The target is the flagellar assembly factor FliW from Actinomycetes: MSHEVSHGDPADFTGSASALTLVEFAEPIAGFPNEQIYTLSTIDDAGAFFSLRAAASPELRFILTPPALFFPQYAPKLDETLLSTIGAPDESDVLLFAILTVQKSISDATANLRAPIALCRSTGRAVQVVLDDESLSFREAIDR

The starting binder is a nanobody of 112 residues: EVQLVESGGGLVQAGGSLRLSCVASGIDIDSLFLAWYRQPPGNERDWVATIVVGVERYADSVKGRFTVSRDNAKNTLYLQMNSLEPEDTATYYCWDFLGDIWGQGTLVTVSS

Modelled complex:
Amino acid sequence: MSHEVSHGDPADFTGSASALTLVEFAEPIAGFPNEQIYTLSTIDDAGAFFSLRAAASPELRFILTPPALFFPQYAPKLDETLLSTIGAPDESDVLLFAILTVQKSISDATANLRAPIALCRSTGRAVQVVLDDESLSFREAIDR
Amino acid sequence: EVQLVESGGGLVQAGGSLRLSCVASGIDIDSLFLAWYRQPPGNERDWVATIVVGVERYADSVKGRFTVSRDNAKNTLYLQMNSLEPEDTATYYCWDFLGDIWGQGTLVTVSS
Repeated sequence: MSHEVSHGDPADFTGSASALTLVEFAEPIAGFPNEQIYTLSTIDDAGAFFSLRAAASPELRFILTPPALFFPQYAPKLDETLLSTIGAPDESDVLLFAILTVQKSISDATANLRAPIALCRSTGRAVQVVLDDESLSFREAIDR
Repeated sequence: EVQLVESGGGLVQAGGSLRLSCVASGIDIDSLFLAWYRQPPGNERDWVATIVVGVERYADSVKGRFTVSRDNAKNTLYLQMNSLEPEDTATYYCWDFLGDIWGQGTLVTVSS
């Protein structure tokens, strides 16, 4: 079934400047098997960047961005298994985030478009999902 | 050791301008995700501006008046503040939000 993609706006999820939201991962993020509870906070009030910090190990943190901010045509289809895993009634309740990584310098920063974090706004549950589309990069350059 | 040191604050009359600097040491500034925050007297820190990969974002209260930029050769982040208002009075901080490192701040006082 072909559809308009209507993922939610991550800025709306946090609702206010400096808001903290608890996020429970249905499965641990790859490489970090001991951490399932995180806090998500805004870095800027415009909703461009977020910090995801492990609740029990605050030194473990990821910088996230809504991928559509840098890649406006990014609209992956989310299957029913994913929706069920995070308790989302439909795709409009799902917020997508890409993990940002700096390789050599900020001008070479990349976003993980192949394995985004999917967060259900109504349940606060999330999972990192590896998308089947092999044309999506784990390290897509953030060109502006 | 990575350090950020702000400077350029001071007393300025309303309508005036100041340029704040944030000098990085121990790391190249082009390896950092950087933001400016400010803390008005007796208040919480408020976001001012962010610059990542040439993408600049500004708080609504400073749009059109403040400009963030970086000079990699000097390892320095700048905040150009124009048309200053008394409400801009605050201690201004730069923040490497990727490495979670804050500067010690520089005080800006805007008199009416």

The site centres on a hydrophobic patch of FliW, formed by Ile63, Leu100 and Val102 in strands and Ile43 and Phe49 in loops, with Arg53 and Arg61 nearby. The nanobody meets it with all three CDRs and with framework residues Tyr37 and Trp47. Residues are numbered sequentially along each chain, without an antibody numbering scheme. Every structure and effect described here is computed at a modelled interface, and none is measured. Each mutant is made from, and compared with, the best design so far, called the baseline.

The first mutant carries Phe33Asn in CDR1, where the phenylalanine rests against target Ile63, Leu100, Val102, Ile106 and Ala109. The swap is predicted to be harmful, and the nanobody can no longer be placed with confidence. A small polar amide is probably a poor substitute for a ring among these aliphatic side chains.

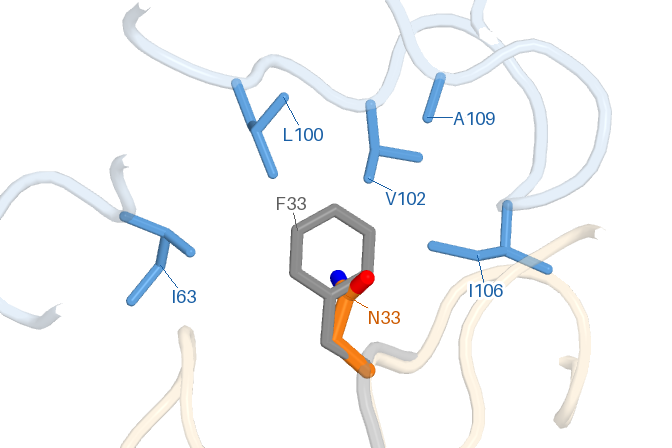
Phe33Asn laid onto the baseline pose, with the old side chain in gray, the new one in orange, and target Ile63, Leu100, Val102, Ile106 and Ala109 in blue. Only one of the repeated predictions is pictured each time, with dashes for its possible hydrogen bonds; the description keeps to bonds found in a majority of the models.

Gly54Asn adds a side chain at a CDR2 position that has no stable contact with FliW. It is predicted to be very helpful, and the mutant becomes the baseline. Asn54 forms a hydrogen bond to Asp143, near the target's C terminus. An amide is a good donor to a carboxylate, so the gain plausibly comes from this added polar anchor.

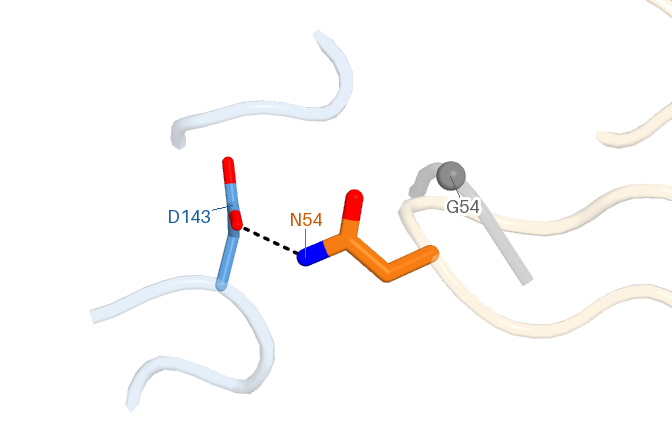
Gly54Asn beside target Asp143.

In CDR3, Phe97Tyr adds a hydroxyl to a ring that lies against target Ile43, Phe49 and Ile63, at a residue that also makes a backbone hydrogen bond with target Arg61. This is predicted to be very harmful, and no reliable binding geometry emerges. The hydroxyl may find neither room nor a polar partner among these hydrophobic groups.

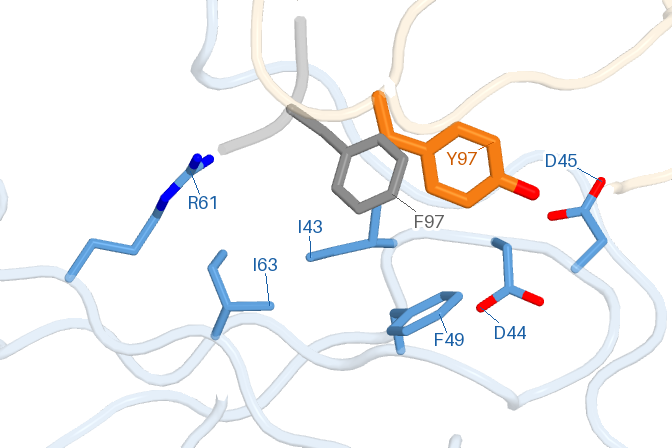
Phe97Tyr with target Ile43, Asp44, Asp45, Phe49, Arg61 and Ile63.

The next mutant combines Val52Leu, Val53Tyr, Val55Tyr and Arg57Ile in CDR2. On the target, Val52 touches Phe49, Val53 meets Ile106, Ile142 and Asp143, Val55 meets Phe49, Leu69 and Phe70, and Arg57 reaches Ala46. Together the swaps are predicted to be very harmful, leaving the placement uncertain. Enlarging three valines at once could overcrowd the loop, although no single swap can be blamed.

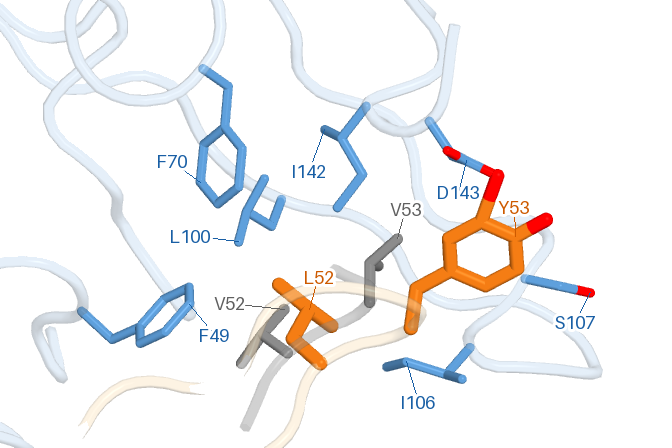
Val53Tyr and Val52Leu with target residues including Phe49, Ile106, Ile142 and Asp143.

Ser31Thr, Phe33Thr, Arg57Ile and Phe97Met span all three CDRs. Ser31 grazes target Val102 and residues 104 to 106, Arg57 contacts target Ala46, and the two phenylalanines cover the hydrophobic patch. The combination is predicted to be strongly harmful and yields no dependable model of the complex. Losing both central rings is a likely cause, though the individual effects cannot be separated.

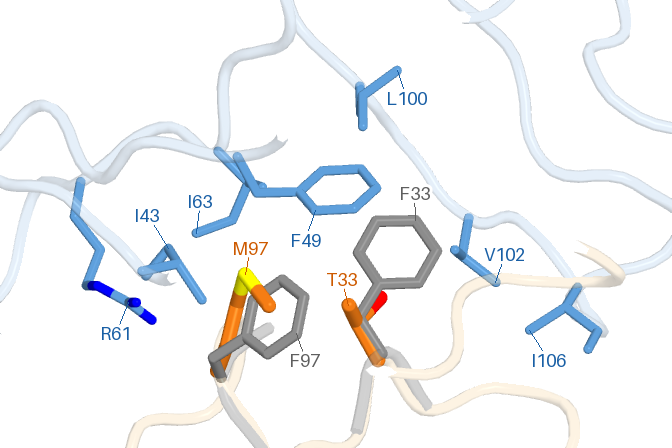
Phe97Met and Phe33Thr laid onto the baseline pose, with target residues including Ile43, Phe49, Ile63, Leu100 and Val102.

Another mutant joins Asp30Thr, Phe33Leu, Val52Gly and Val55Ala. Asp30 shares a main-chain hydrogen bond with target Ile106, Phe33 sits on the aliphatic cluster, and both valines touch target Phe49, with Val55 also reaching Leu69 and Phe70. The predicted effect is very harmful, and the binding mode is unresolved. Three of the swaps shrink hydrophobic side chains, which may leave too little surface to fit against FliW.

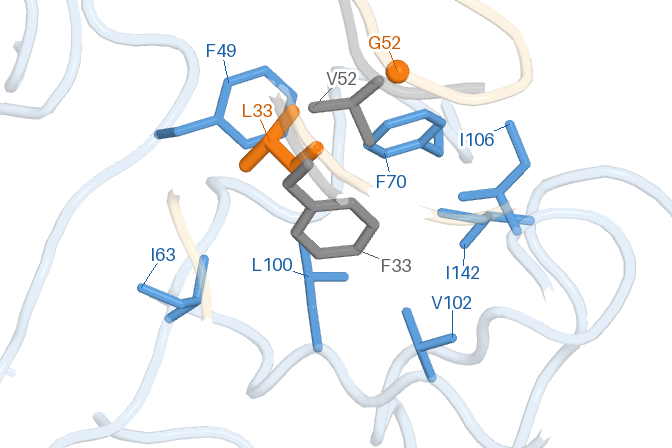
Phe33Leu and Val52Gly laid onto the baseline pose, with target residues including Phe49, Ile63, Leu100 and Val102.

Gly99Val alters a CDR3 residue that only brushes target Arg61. It is predicted to be very harmful. Valine makes the same marginal contact, so the contacts do not explain the result. One possibility is that a β-branched residue restricts the backbone shape that this loop needs.

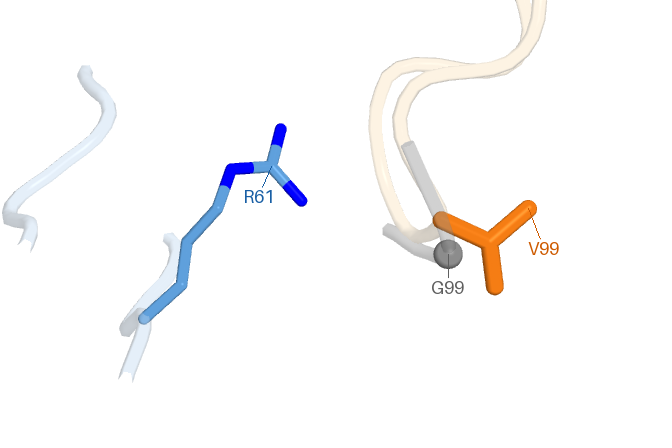
Gly99Val beside target Arg61.

Glu56Lys reverses a charge in CDR2, at a position with no persistent target contact. The swap is predicted to be harmful. Lys56 likewise stays clear of FliW, but the hydrogen bond between binder Asn54 and target Asp143 disappears. This suggests an indirect effect, perhaps a small rearrangement of the loop.

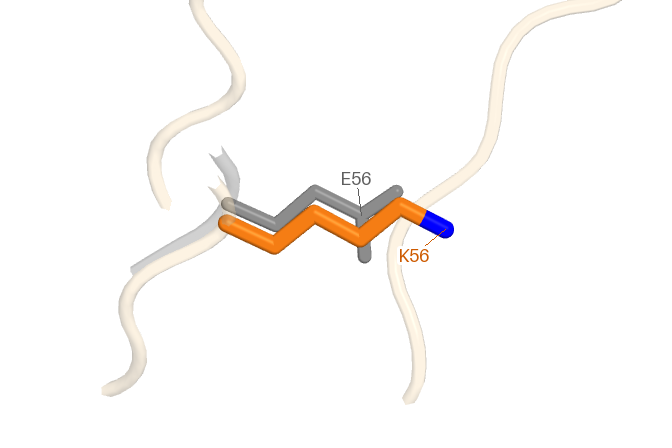
Glu56Lys, with no target residue close enough to be drawn.

One position along, Arg57Lys changes the basic residue that lies against target Ala46. This swap is predicted to be helpful, and it joins Asn54 in the baseline. Lys57 keeps the contact with Ala46 and adds one with target Ala48. The slimmer side chain may settle against this alanine-bearing loop more easily than a broad guanidinium group, while preserving the charge.

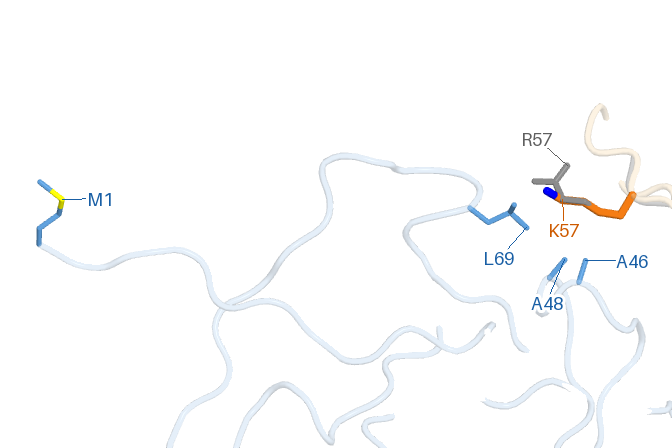
Arg57Lys with target Met1, Ala46, Ala48 and Leu69.

Asp28Ser, Ile29Gln and Leu34Phe in CDR1 come together with Gly99Asn in CDR3. The three CDR1 residues have no stable contact with FliW, and Gly99 grazes target Arg61. The mutant is predicted to be helpful, and all four swaps enter the baseline. The new residues gain no contacts themselves, but binder Asp30 now forms a salt bridge with target Lys104, and binder Leu32 meets target Ser107. Meanwhile target Ile106 loses its hydrogen bond with Asp30 and its contacts with Phe33 and Val53. CDR1 appears to sit differently against this part of FliW, an effect that cannot be assigned to any one swap. Position 99 evidently need not be glycine, at least in this company.

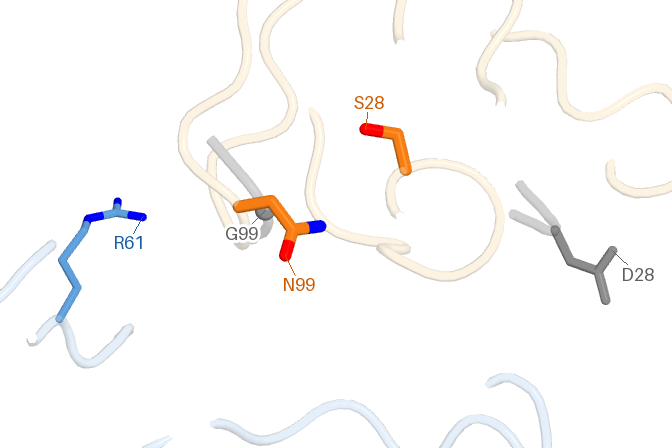
Gly99Asn and Asp28Ser, with target Arg61.

Phe33Ser replaces the ring that now contacts target Ile63, Leu100, Val102 and Ala109. It is predicted to be very harmful, and the nanobody has no well-defined position on the target. Like asparagine, serine is probably too small and too polar to cover this hydrophobic surface.

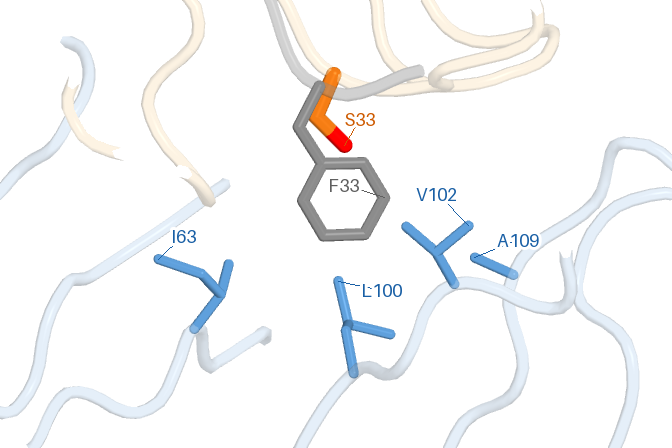
Phe33Ser laid onto the baseline pose, with target Ile63, Leu100, Val102 and Ala109.

The following mutant carries Phe33Asn, Thr50Ile, Val55Phe and Leu98Asp. In the baseline, Phe33 covers the same cluster, Thr50 touches target Phe49, and Val55 touches target Phe70. Leu98 lies against target Val102 and makes a backbone hydrogen bond with target Arg61. The set is predicted to be strongly harmful, with no trustworthy arrangement of the partners. Phe33Asn is unfavourable alone in the starting design, and a carboxylate near Val102 could add a desolvation cost, but the share of each swap is unknown.

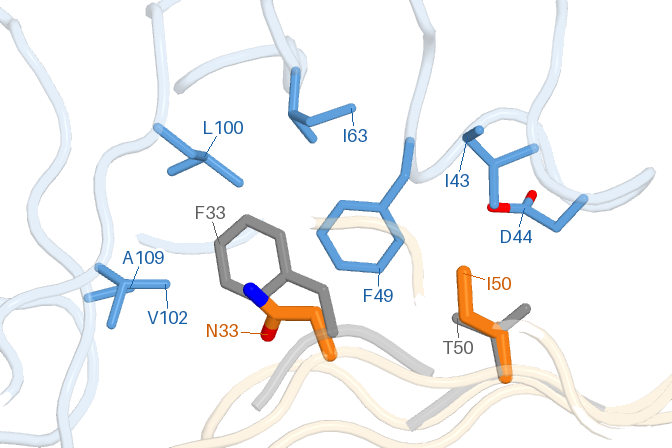
Phe33Asn and Thr50Ile laid onto the baseline pose, with target residues including Phe49, Ile63, Leu100 and Val102.

Ser31Tyr places an aromatic ring at a CDR1 position in light contact with target Val102. The prediction is that it is harmful. Tyr31 finds no lasting contact, and neighbouring Asp30 loses both its packing and its salt bridge with target Lys104. Accommodating the larger side chain may shift the loop away from that lysine.

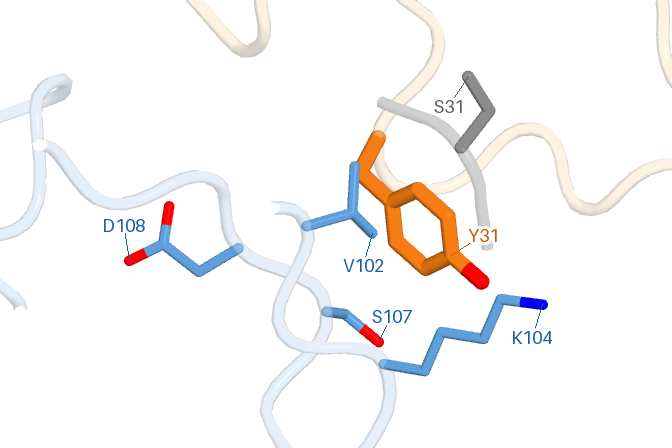
Ser31Tyr with target Val102, Lys104, Ser107 and Asp108.

At the base of CDR3, Trp95Met replaces an indole that leans on target Ile43. This is predicted to be harmful. Met95 has no stable target contact, and the salt bridge from binder Asp30 to target Lys104 is also lost. Methionine is hydrophobic too, but it probably lacks the breadth and rigidity to stay against Ile43.

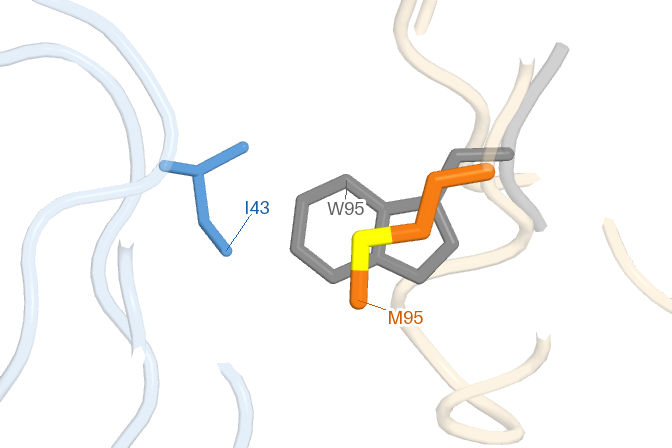
Trp95Met beside target Ile43.

Phe97Trp changes the aromatic residue that sits among target Ile43, Phe49 and Ile63. The swap is predicted to be very harmful, and the complex cannot be modelled with confidence. Taken with the tyrosine mutant, this suggests that aromatic character is insufficient and that the site has little tolerance for extra bulk or a polar group.

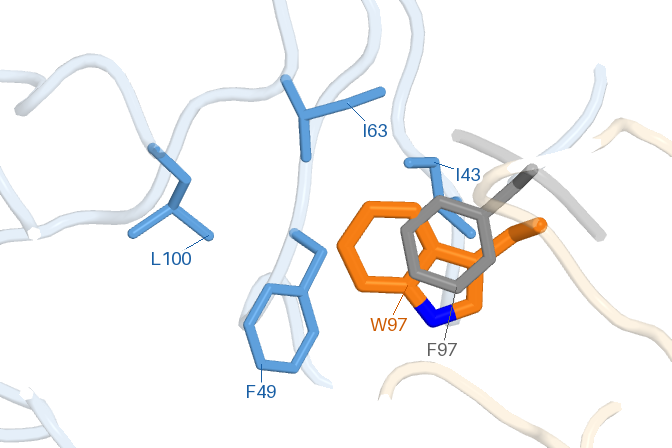
Phe97Trp with target Ile43, Phe49, Ile63 and Leu100.

Phe97Ile puts an aliphatic side chain in place of the ring that touches those same three residues. It too is predicted to be very harmful, leaving the binding mode in doubt. Isoleucine is nonpolar but shorter and branched. Since larger, smaller and more polar replacements all fare badly, the site seems to select for the shape of a plain phenyl ring.

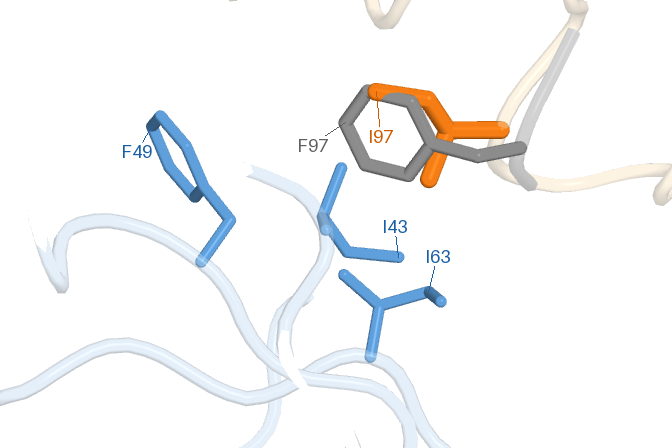
Phe97Ile laid onto the baseline pose, with target Ile43, Phe49 and Ile63.

The best design overall carries Asp28Ser, Ile29Gln, Leu34Phe, Gly54Asn, Arg57Lys and Gly99Asn. Relative to the starting nanobody, these swaps together are predicted to be very helpful, and the interface is modelled with confidence.

Its sequence is: EVQLVESGGGLVQAGGSLRLSCVASGISQDSLFFAWYRQPPGNERDWVATIVVNVEKYADSVKGRFTVSRDNAKNTLYLQMNSLEPEDTATYYCWDFLNDIWGQGTLVTVSS

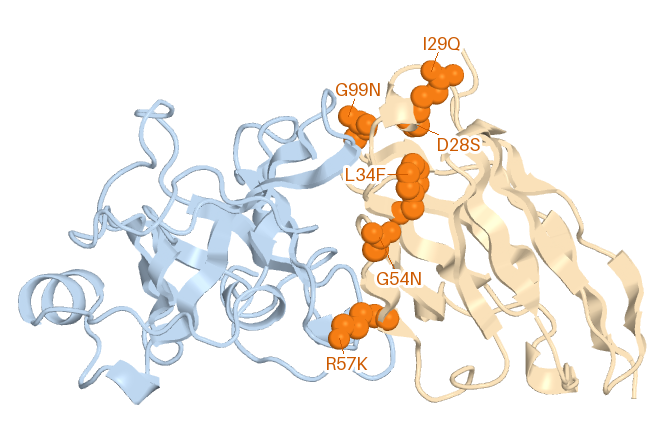
The whole final complex, with FliW in pale blue, the nanobody in pale orange, and the side chains that differ from the start as orange spheres.

Against this face of FliW, the predictions favour a binder with an aromatic centre: Phe33 on target Ile63, Leu100 and Val102, Phe97 among target Ile43, Phe49 and Ile63, and Trp95 against Ile43. Leu98 and the compact CDR2 residues Thr50, Val52, Val53 and Val55 extend the packing, although their replacements appear only in combinations, so their individual requirements are less certain. Tyr37 and Trp47 engage target residues 43 to 46, and Asp100 pairs with target Arg53, but none of these three is varied.

Around that centre, the predictions favour an amide at binder position 54 to hydrogen bond with target Asp143, lysine at 57 against target Ala48, and a CDR1 arrangement that lets Asp30 reach target Lys104. They disfavour small polar residues at 33, tyrosine, tryptophan or isoleucine at 97, methionine at 95, and combinations that resize several CDR2 valines at once. They also disfavour tyrosine at 31, lysine at 56 and valine at 99, positions that make little or no contact with FliW but may shape the loops that do.